Designing a minibinder against orotate phosphoribosyltransferase

The target, orotate phosphoribosyltransferase: MVEMGALKFGRFRLKSGKISNYYVDVKTALTRPEFLEEVARRFSELPLEYDRVAGLELGGVPLAVAVGLKKALPYVIIRKEEKSYGTGGRFVGEIPRGEVILIVEDVITTGGTTLSGIKAVREAGGVVKDVAVVVDREEGGREAIERDGATVHSLLTAADLLKVKREEGEN

The starting binder, 77 residues long: NNSSSKVFFARLLFYRQEVEEEIKEAAKKGEEGKKIVKEKADELVEAYEALSEEEKERNREILRRFIKSIFREAENQ

Predicted starting complex, target first:
């Protein structure tokens, strides 16, 4: 039985929703102050230049706040959808023309949401050079974002998480 | 090194979710969660001990906070 043999040798096929569920629940982990502060520390230590931190609704919002507080920089929220009425558009906060904006995300999958946010920031006159993400799921998002001209900096990848879960299964 | 640092950080990411899930499963079997809390804490400490001395210094306070959080929740059980 090949699948049983692979498990005995510590290989784990990333076919199950179990592993995927662990990756996806970064948002819940960020509700704990010790983890959120640690992520903010790691993002802040990246050797990047920026004037403001932007977080995409919803998972990026706590990250933008935490990094902004740690760096003493302003933050901005990028709404998922542009509002059609009122004074709001795509943002809560400001995108001053010419400012360098670090975009922060909890998870990147295909990159569509992030690319939409990058476009919105640039249309407002902001400059996006970098995106920091807790988990890159390795589903094409990094490549799409980098083709668009920004660099992705991830703390973990899907491969990193698989390696850790594989080692747990062996113990 | 970079691999050990990623392992430690991944353990930080997963620990609460895993503790909660395993305690929930243990409760379905009538089992206590205290052993699970200790096992998860030991896994985190083990990952920490594999770090370089420079990385241990950088992560000592966060380890303390995570361990305290885990045991604080166990006492509320």
């Amino acid at each position: 039985m090949v699948e049983m043999g692979a498990l005995k040798f510590g290989r784990f096929r990333l076919k199950s929703g179990k592993i995927s569920n662990y990756y996806v629940d970064v948002k819940t982990a960020l509700t704990r102050p010790e983890f959120l502060e640690e992520v903010a520390r790691r993002f802040s230590e990246l050797p990047l230049e920026y004037d403001r931190v932007a977080g995409l609704e919803l998972g990026g919002v706590p990250l933008a706040v935490a990094v902004g507080l740690k760096k003493a920089l302003p933050y901005v929220i990028i709404r998922k959808e542009e509002k059609s009425y009122g004074t709001g558009g795509r943002f809560v906060g400001e995108i001053p023309r010419g400012e360098v904006i670090l975009i922060v995300e909890d998870v990147i999958t295909t990159g569509g949401t992030t690319l939409s946010g990058i476009k919105a920031v640039r249309e407002a006159g902001g400059v996006v050079k970098d995106v920091a993400v807790v988990v890159d799921r390795e589903e094409g998002g990094r490549e799409a974002i980098e083709r668009d001209g920004a660099t992705v900096h991830s703390l973990l990848t899907a491969a990193d998480l698989l390696k850790v879960k594989r080692e747990e299964g062996e113990n | 090194n970079n691999s050990s640092s990623k392992v430690f950080f991944a353990r930080l990411l997963f620990y609460r979710q895993e503790v909660e899930e395993e305690i929930k499963e243990a409760a379905k079997k009538g089992e206590e969660g205290k052993k699970i809390v200790k096992e998860k804490a030991d896994e985190l400490v083990e990952a920490y001990e594999a770090l370089s001395e420079e990385e241990k210094e950088r992560n000592r306070e966060i380890l303390r906070r995570f361990i305290k959080s885990i045991f604080r929740e166990a006492e509320n059980q």

The site on the target had a hydrophobic centre, including V24, V26, F35, L155, L156, L161 and V164. Charged residues bordered it, with R32, E34, E37, E38, R41, R42 and E45 along one stretch and D160, K163, K165 and E168 along another. The binder laid its first helix across the centre and its third against the stretch from R32 to E45. All structures here, and all gains, losses and ties, were computational estimates rather than measurements. Each design altered the binder in the current lead, the best version up to that point.

1. With E to N at position 32, the binder was predicted to grip the target more tightly than the starting version. Neither residue at this loop position made a steady contact with the target, so the contacts did not explain the gain. This design became the current lead.

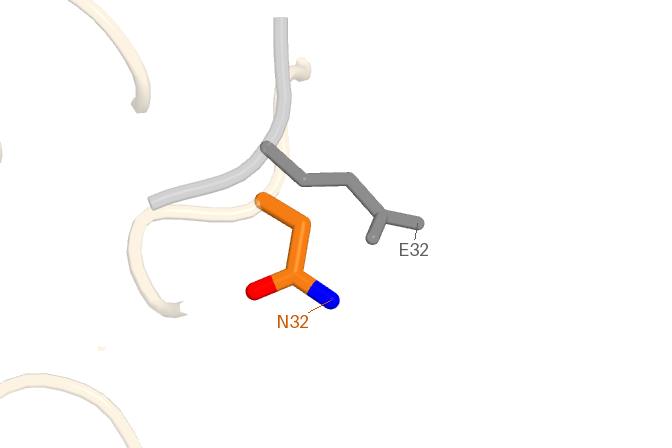
E to N at position 32, with no target residue near enough to draw; close-ups show the old side chain in gray, the new in orange and target residues in blue. These views use one predicted model apiece and draw its polar contacts as dashes; some don't hold up in repeat predictions, and the text doesn't count them.

2. Changing V to A at position 7 left predicted binding about as it was. In the first helix, valine had rested against the target's K163 and V164, whereas alanine only grazed V164. That packing apparently contributed little. The current lead kept V7.

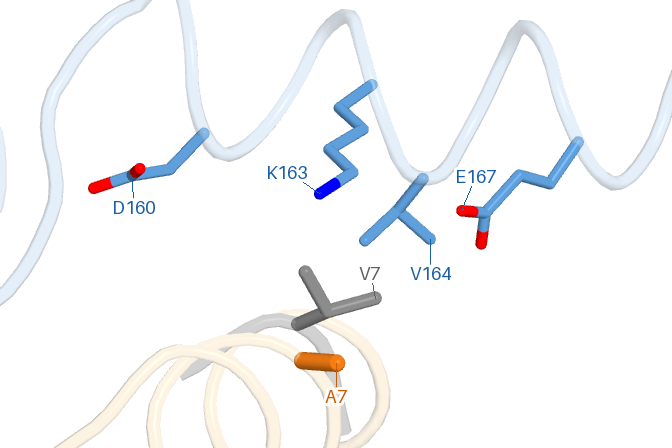
V to A at position 7, with target residues D160, K163, V164 and E167.

3. Introduced together, F to L at position 9 and F to I at position 14 produced a large gain in predicted binding. In the first helix, L9 retained contact with the target's F35, R42 and L156, gave up E38 and V39, and added L155. I14 kept the target's L161 and V164, trading V24 for Y22 and K165. Nearby, the binder's L13 reached the target's V26. Smaller aliphatic side chains may have seated the helix better than the rings did, but neither change could be credited alone. Both entered the current lead.

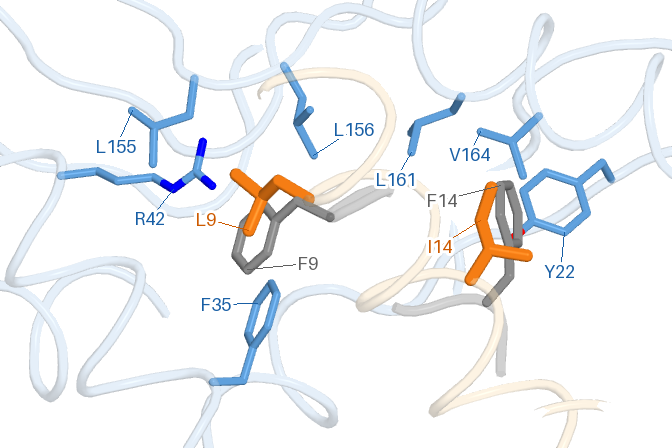
F to L at position 9 and F to I at position 14, with target residues Y22, F35, R42, L155, L156, L161 and V164.

4. Carrying A to P at position 10, the binder was impaired in predicted binding relative to the current lead. Proline touched the target's L156 and D160, as alanine had, but the binder's L9 lost the target's L155 and its L13 lost V26. Proline lacks the backbone NH that a helix uses for hydrogen bonding, so it may have disturbed the first helix. The change was dropped.

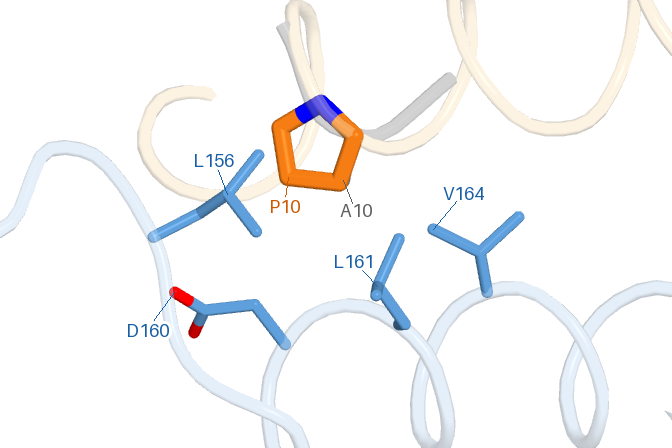
A to P at position 10, with target residues L156, D160, L161 and V164.

5. The pairing of R to I at position 11 and E to Y at position 20 was predicted to bind far more loosely than the current lead. R11 had lain against the target's V164 and formed a salt bridge with E167, while isoleucine only brushed V164. Further along the first helix, E20 had skimmed the target's T28 and R32, and tyrosine found no lasting partner. The binder's Q17 also lost its hydrogen bond to the backbone of the target's Y23. Losing the salt bridge was a plausible cost, though the two changes could not be separated. Neither was kept.

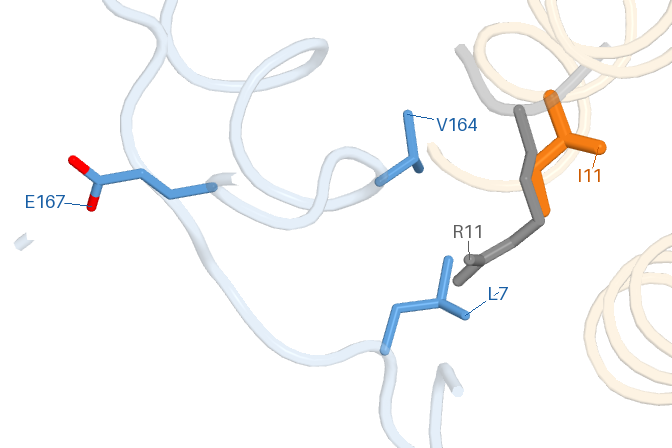
R to I at position 11, with target residues L7, V164 and E167.

6. The binder bearing R to N at position 58 performed much like the current lead in the predictions. This third-helix arginine had formed a salt bridge with the target's E45, but also sat near the like-charged R41. Asparagine kept a backbone hydrogen bond to R41 and made another hydrogen bond to it. Removing an attraction and a repulsion together may have evened out. R58 stayed.

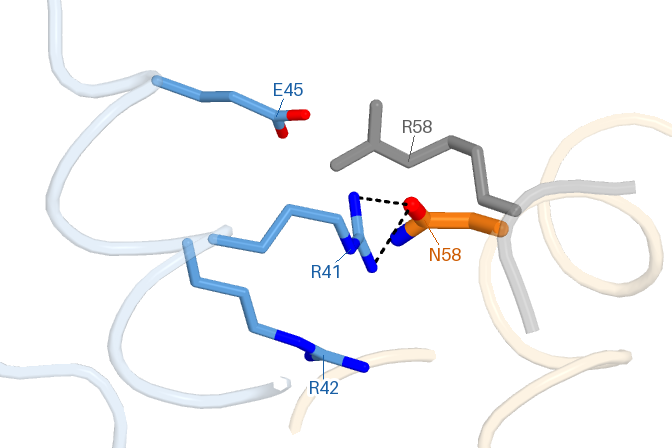
R to N at position 58, with target residues R41, R42 and E45.

7. With E to S at position 18, the binder was expected to hold the target about as tightly as before. The first-helix glutamate had paired with the target's K165 while lying close to the negative E168. Serine gave up both interactions and hydrogen-bonded to E168, which looked like another even trade. The current lead retained E18.

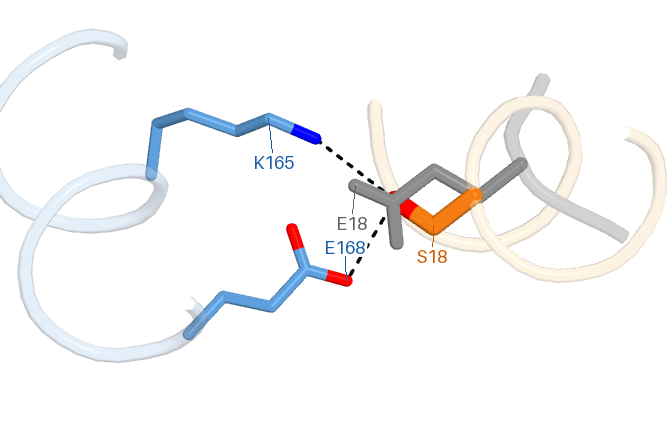
E to S at position 18, with target residues K165 and E168.

8. Changing A to K at position 10 sharply weakened predicted binding. Lysine left alanine's partners on the target, L156 and D160, and lay against L161 and V164. The binder's I14 lost the target's L161, and its R11 lost the salt bridge to E167. A long, charged side chain probably suited this hydrophobic spot poorly and crowded its neighbours. The change was discarded.

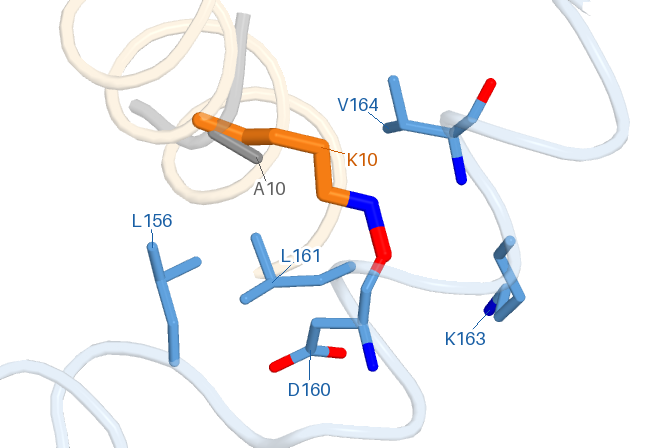
A to K at position 10, with target residues L156, D160, L161, K163 and V164.

9. Introduced into the current lead, K to Y at position 6 produced a loss in predicted binding. Near the start of the first helix, lysine had packed against the target's L156 and D160, whereas tyrosine touched L155 instead. The binder's K40 also lost its salt bridge to the target's E168. The rigid ring may have been too bulky to settle where lysine had. K6 remained.

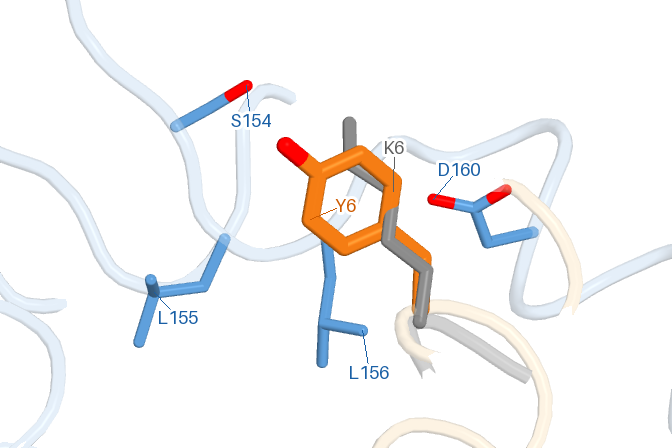
K to Y at position 6, with target residues S154, L155, L156 and D160.

10. Carrying I to H at position 14, the binder was severely impaired in modelled binding. Isoleucine had contacted the target's Y22, L161, V164 and K165. Histidine kept only L161, and the binder shifted on the target. A polar ring was probably a poor match for this largely hydrophobic surface. The current lead was unchanged.

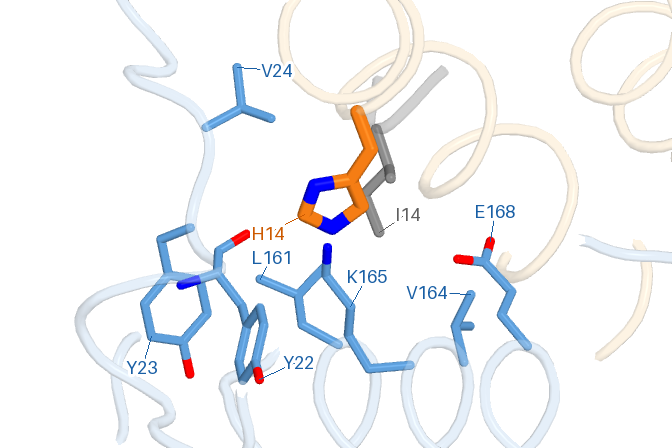
I to H at position 14, with target residues Y22, Y23, V24, L161, V164, K165 and E168.

11. The design with A to L at position 10 was predicted to be a looser binder than the current lead. Leucine kept the target's L156 and D160 and added L161 and V164, but the binder's I14 lost the target's Y22 and its V7 lost K163. Extra contacts thus did not mean a better fit. Since proline and lysine had also fared worse, the position appeared to need a small residue comfortable in a helix. A10 stayed.

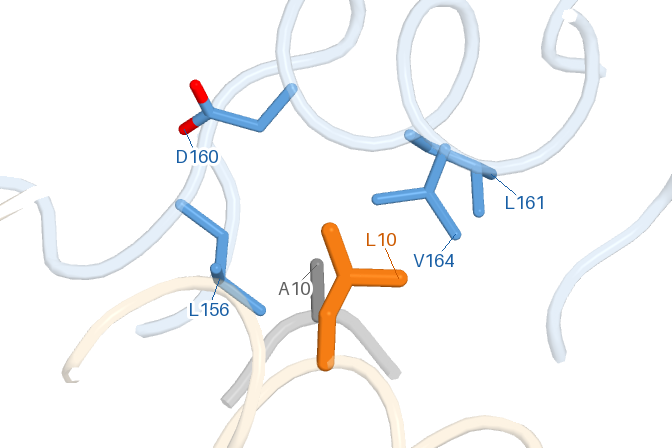
A to L at position 10, with target residues L156, D160, L161 and V164.

12. The binder bearing K to A at position 6 roughly matched the current lead in computed binding. Alanine still touched the target's L156 but no longer D160. Lysine's charge and reach therefore seemed dispensable, suggesting that tyrosine had suffered from its bulk or from leaving L156. The change was not adopted.

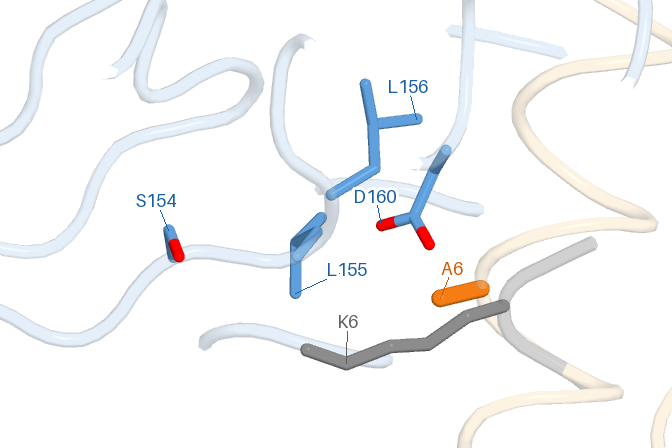
K to A at position 6, with target residues S154, L155, L156 and D160.

13. With I to L at position 14 and R to H at position 58, the binder was predicted to grip more tightly than the current lead. L14 packed against the target's V24 in place of Y22, L161, V164 and K165. H58 rested on the target's R41, without arginine's backbone hydrogen bond, charge repulsion or salt bridge to E45. The binder's R11 switched its salt bridge from the target's E167 to E168. The contacts offered no clear reason for the gain, and neither change was tested alone. Both were carried into the current lead.

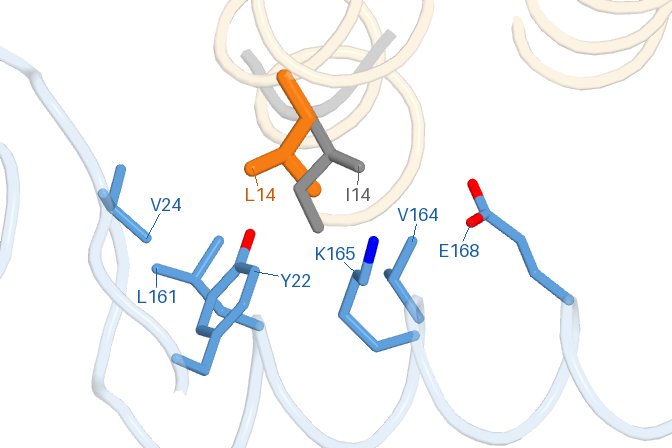
I to L at position 14, with target residues Y22, V24, L161, V164, K165 and E168.

14. Changing S to Y at position 5 made little difference to predicted binding. At the start of the first helix, serine had hydrogen-bonded to the target's R42. Tyrosine packed against R42 and E38 and hydrogen-bonded to E38, while the binder's L9 and L12 lost the target's R42 and E38, respectively. The ring seemed mostly to take over its neighbours' contacts. S5 was retained.

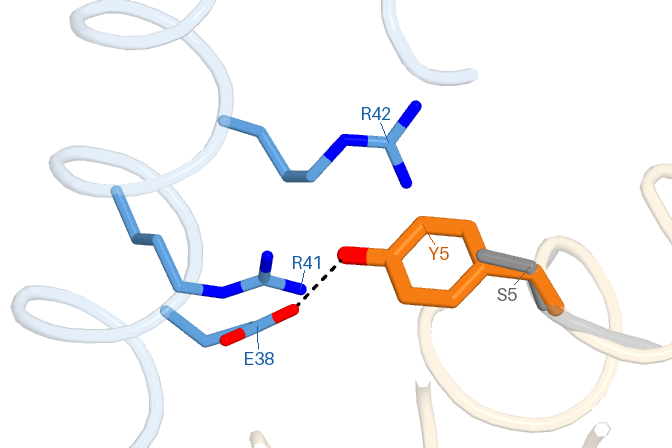
S to Y at position 5, with target residues E38, R41 and R42.

15. Introduced into the current lead, I to T at position 62 lowered predicted binding. This third-helix isoleucine had packed against the target's E34 and E37, and threonine reached only E34. The binder's R65 also lost its packing and salt bridge with E34. Glutamates have nonpolar stems, which the larger, hydrophobic isoleucine probably covered better. The change was dropped.

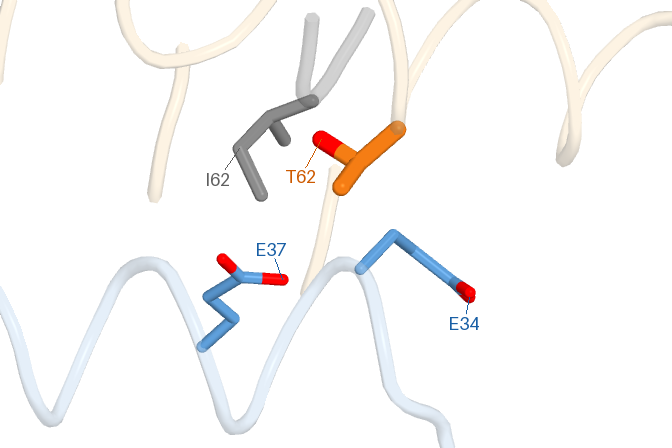
I to T at position 62, with target residues E34 and E37.

The best overall was design 13, which was predicted to bind far better than the start and had a confidently modelled interface. It differed from the start by F to L at position 9, F to L at position 14, E to N at position 32 and R to H at position 58.

Its sequence: NNSSSKVFLARLLLYRQEVEEEIKEAAKKGENGKKIVKEKADELVEAYEALSEEEKEHNREILRRFIKSIFREAENQ

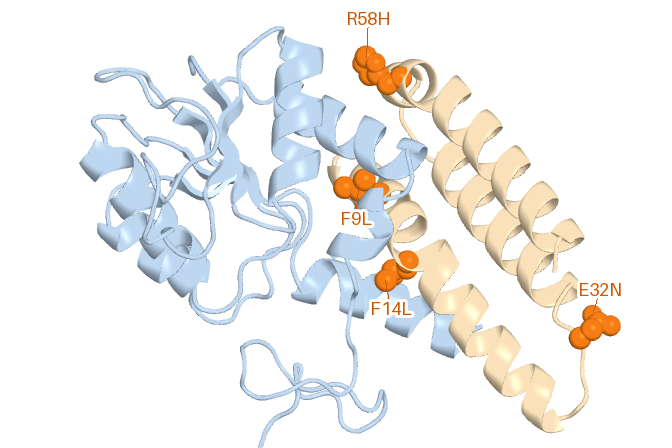
The whole final complex, with the target in pale blue, the binder in pale orange and the side chains that differ from the start as orange spheres.

For this target, the predictions favored a first helix with an aliphatic face. The binder's L9, L12, L13 and L14 together covered the target's V24, V26, F35, L155, L156 and L161, with a small alanine at position 10 against L156. Around that core, the favored design paired the binder's R11 with the target's E168 and hydrogen-bonded its Q17 to Y23 and D25. On the third helix, the hydrophobic I62 lay against the target's E34 and E37, and the positive R65 formed salt bridges with both. Binder positions 5, 7, 18 and 58 tolerated the single changes tried, and position 6 accepted lysine or alanine. The predictions argued against proline or long side chains at position 10, tyrosine at 6, histidine at 14, threonine at 62, and isoleucine at 11 combined with tyrosine at 20.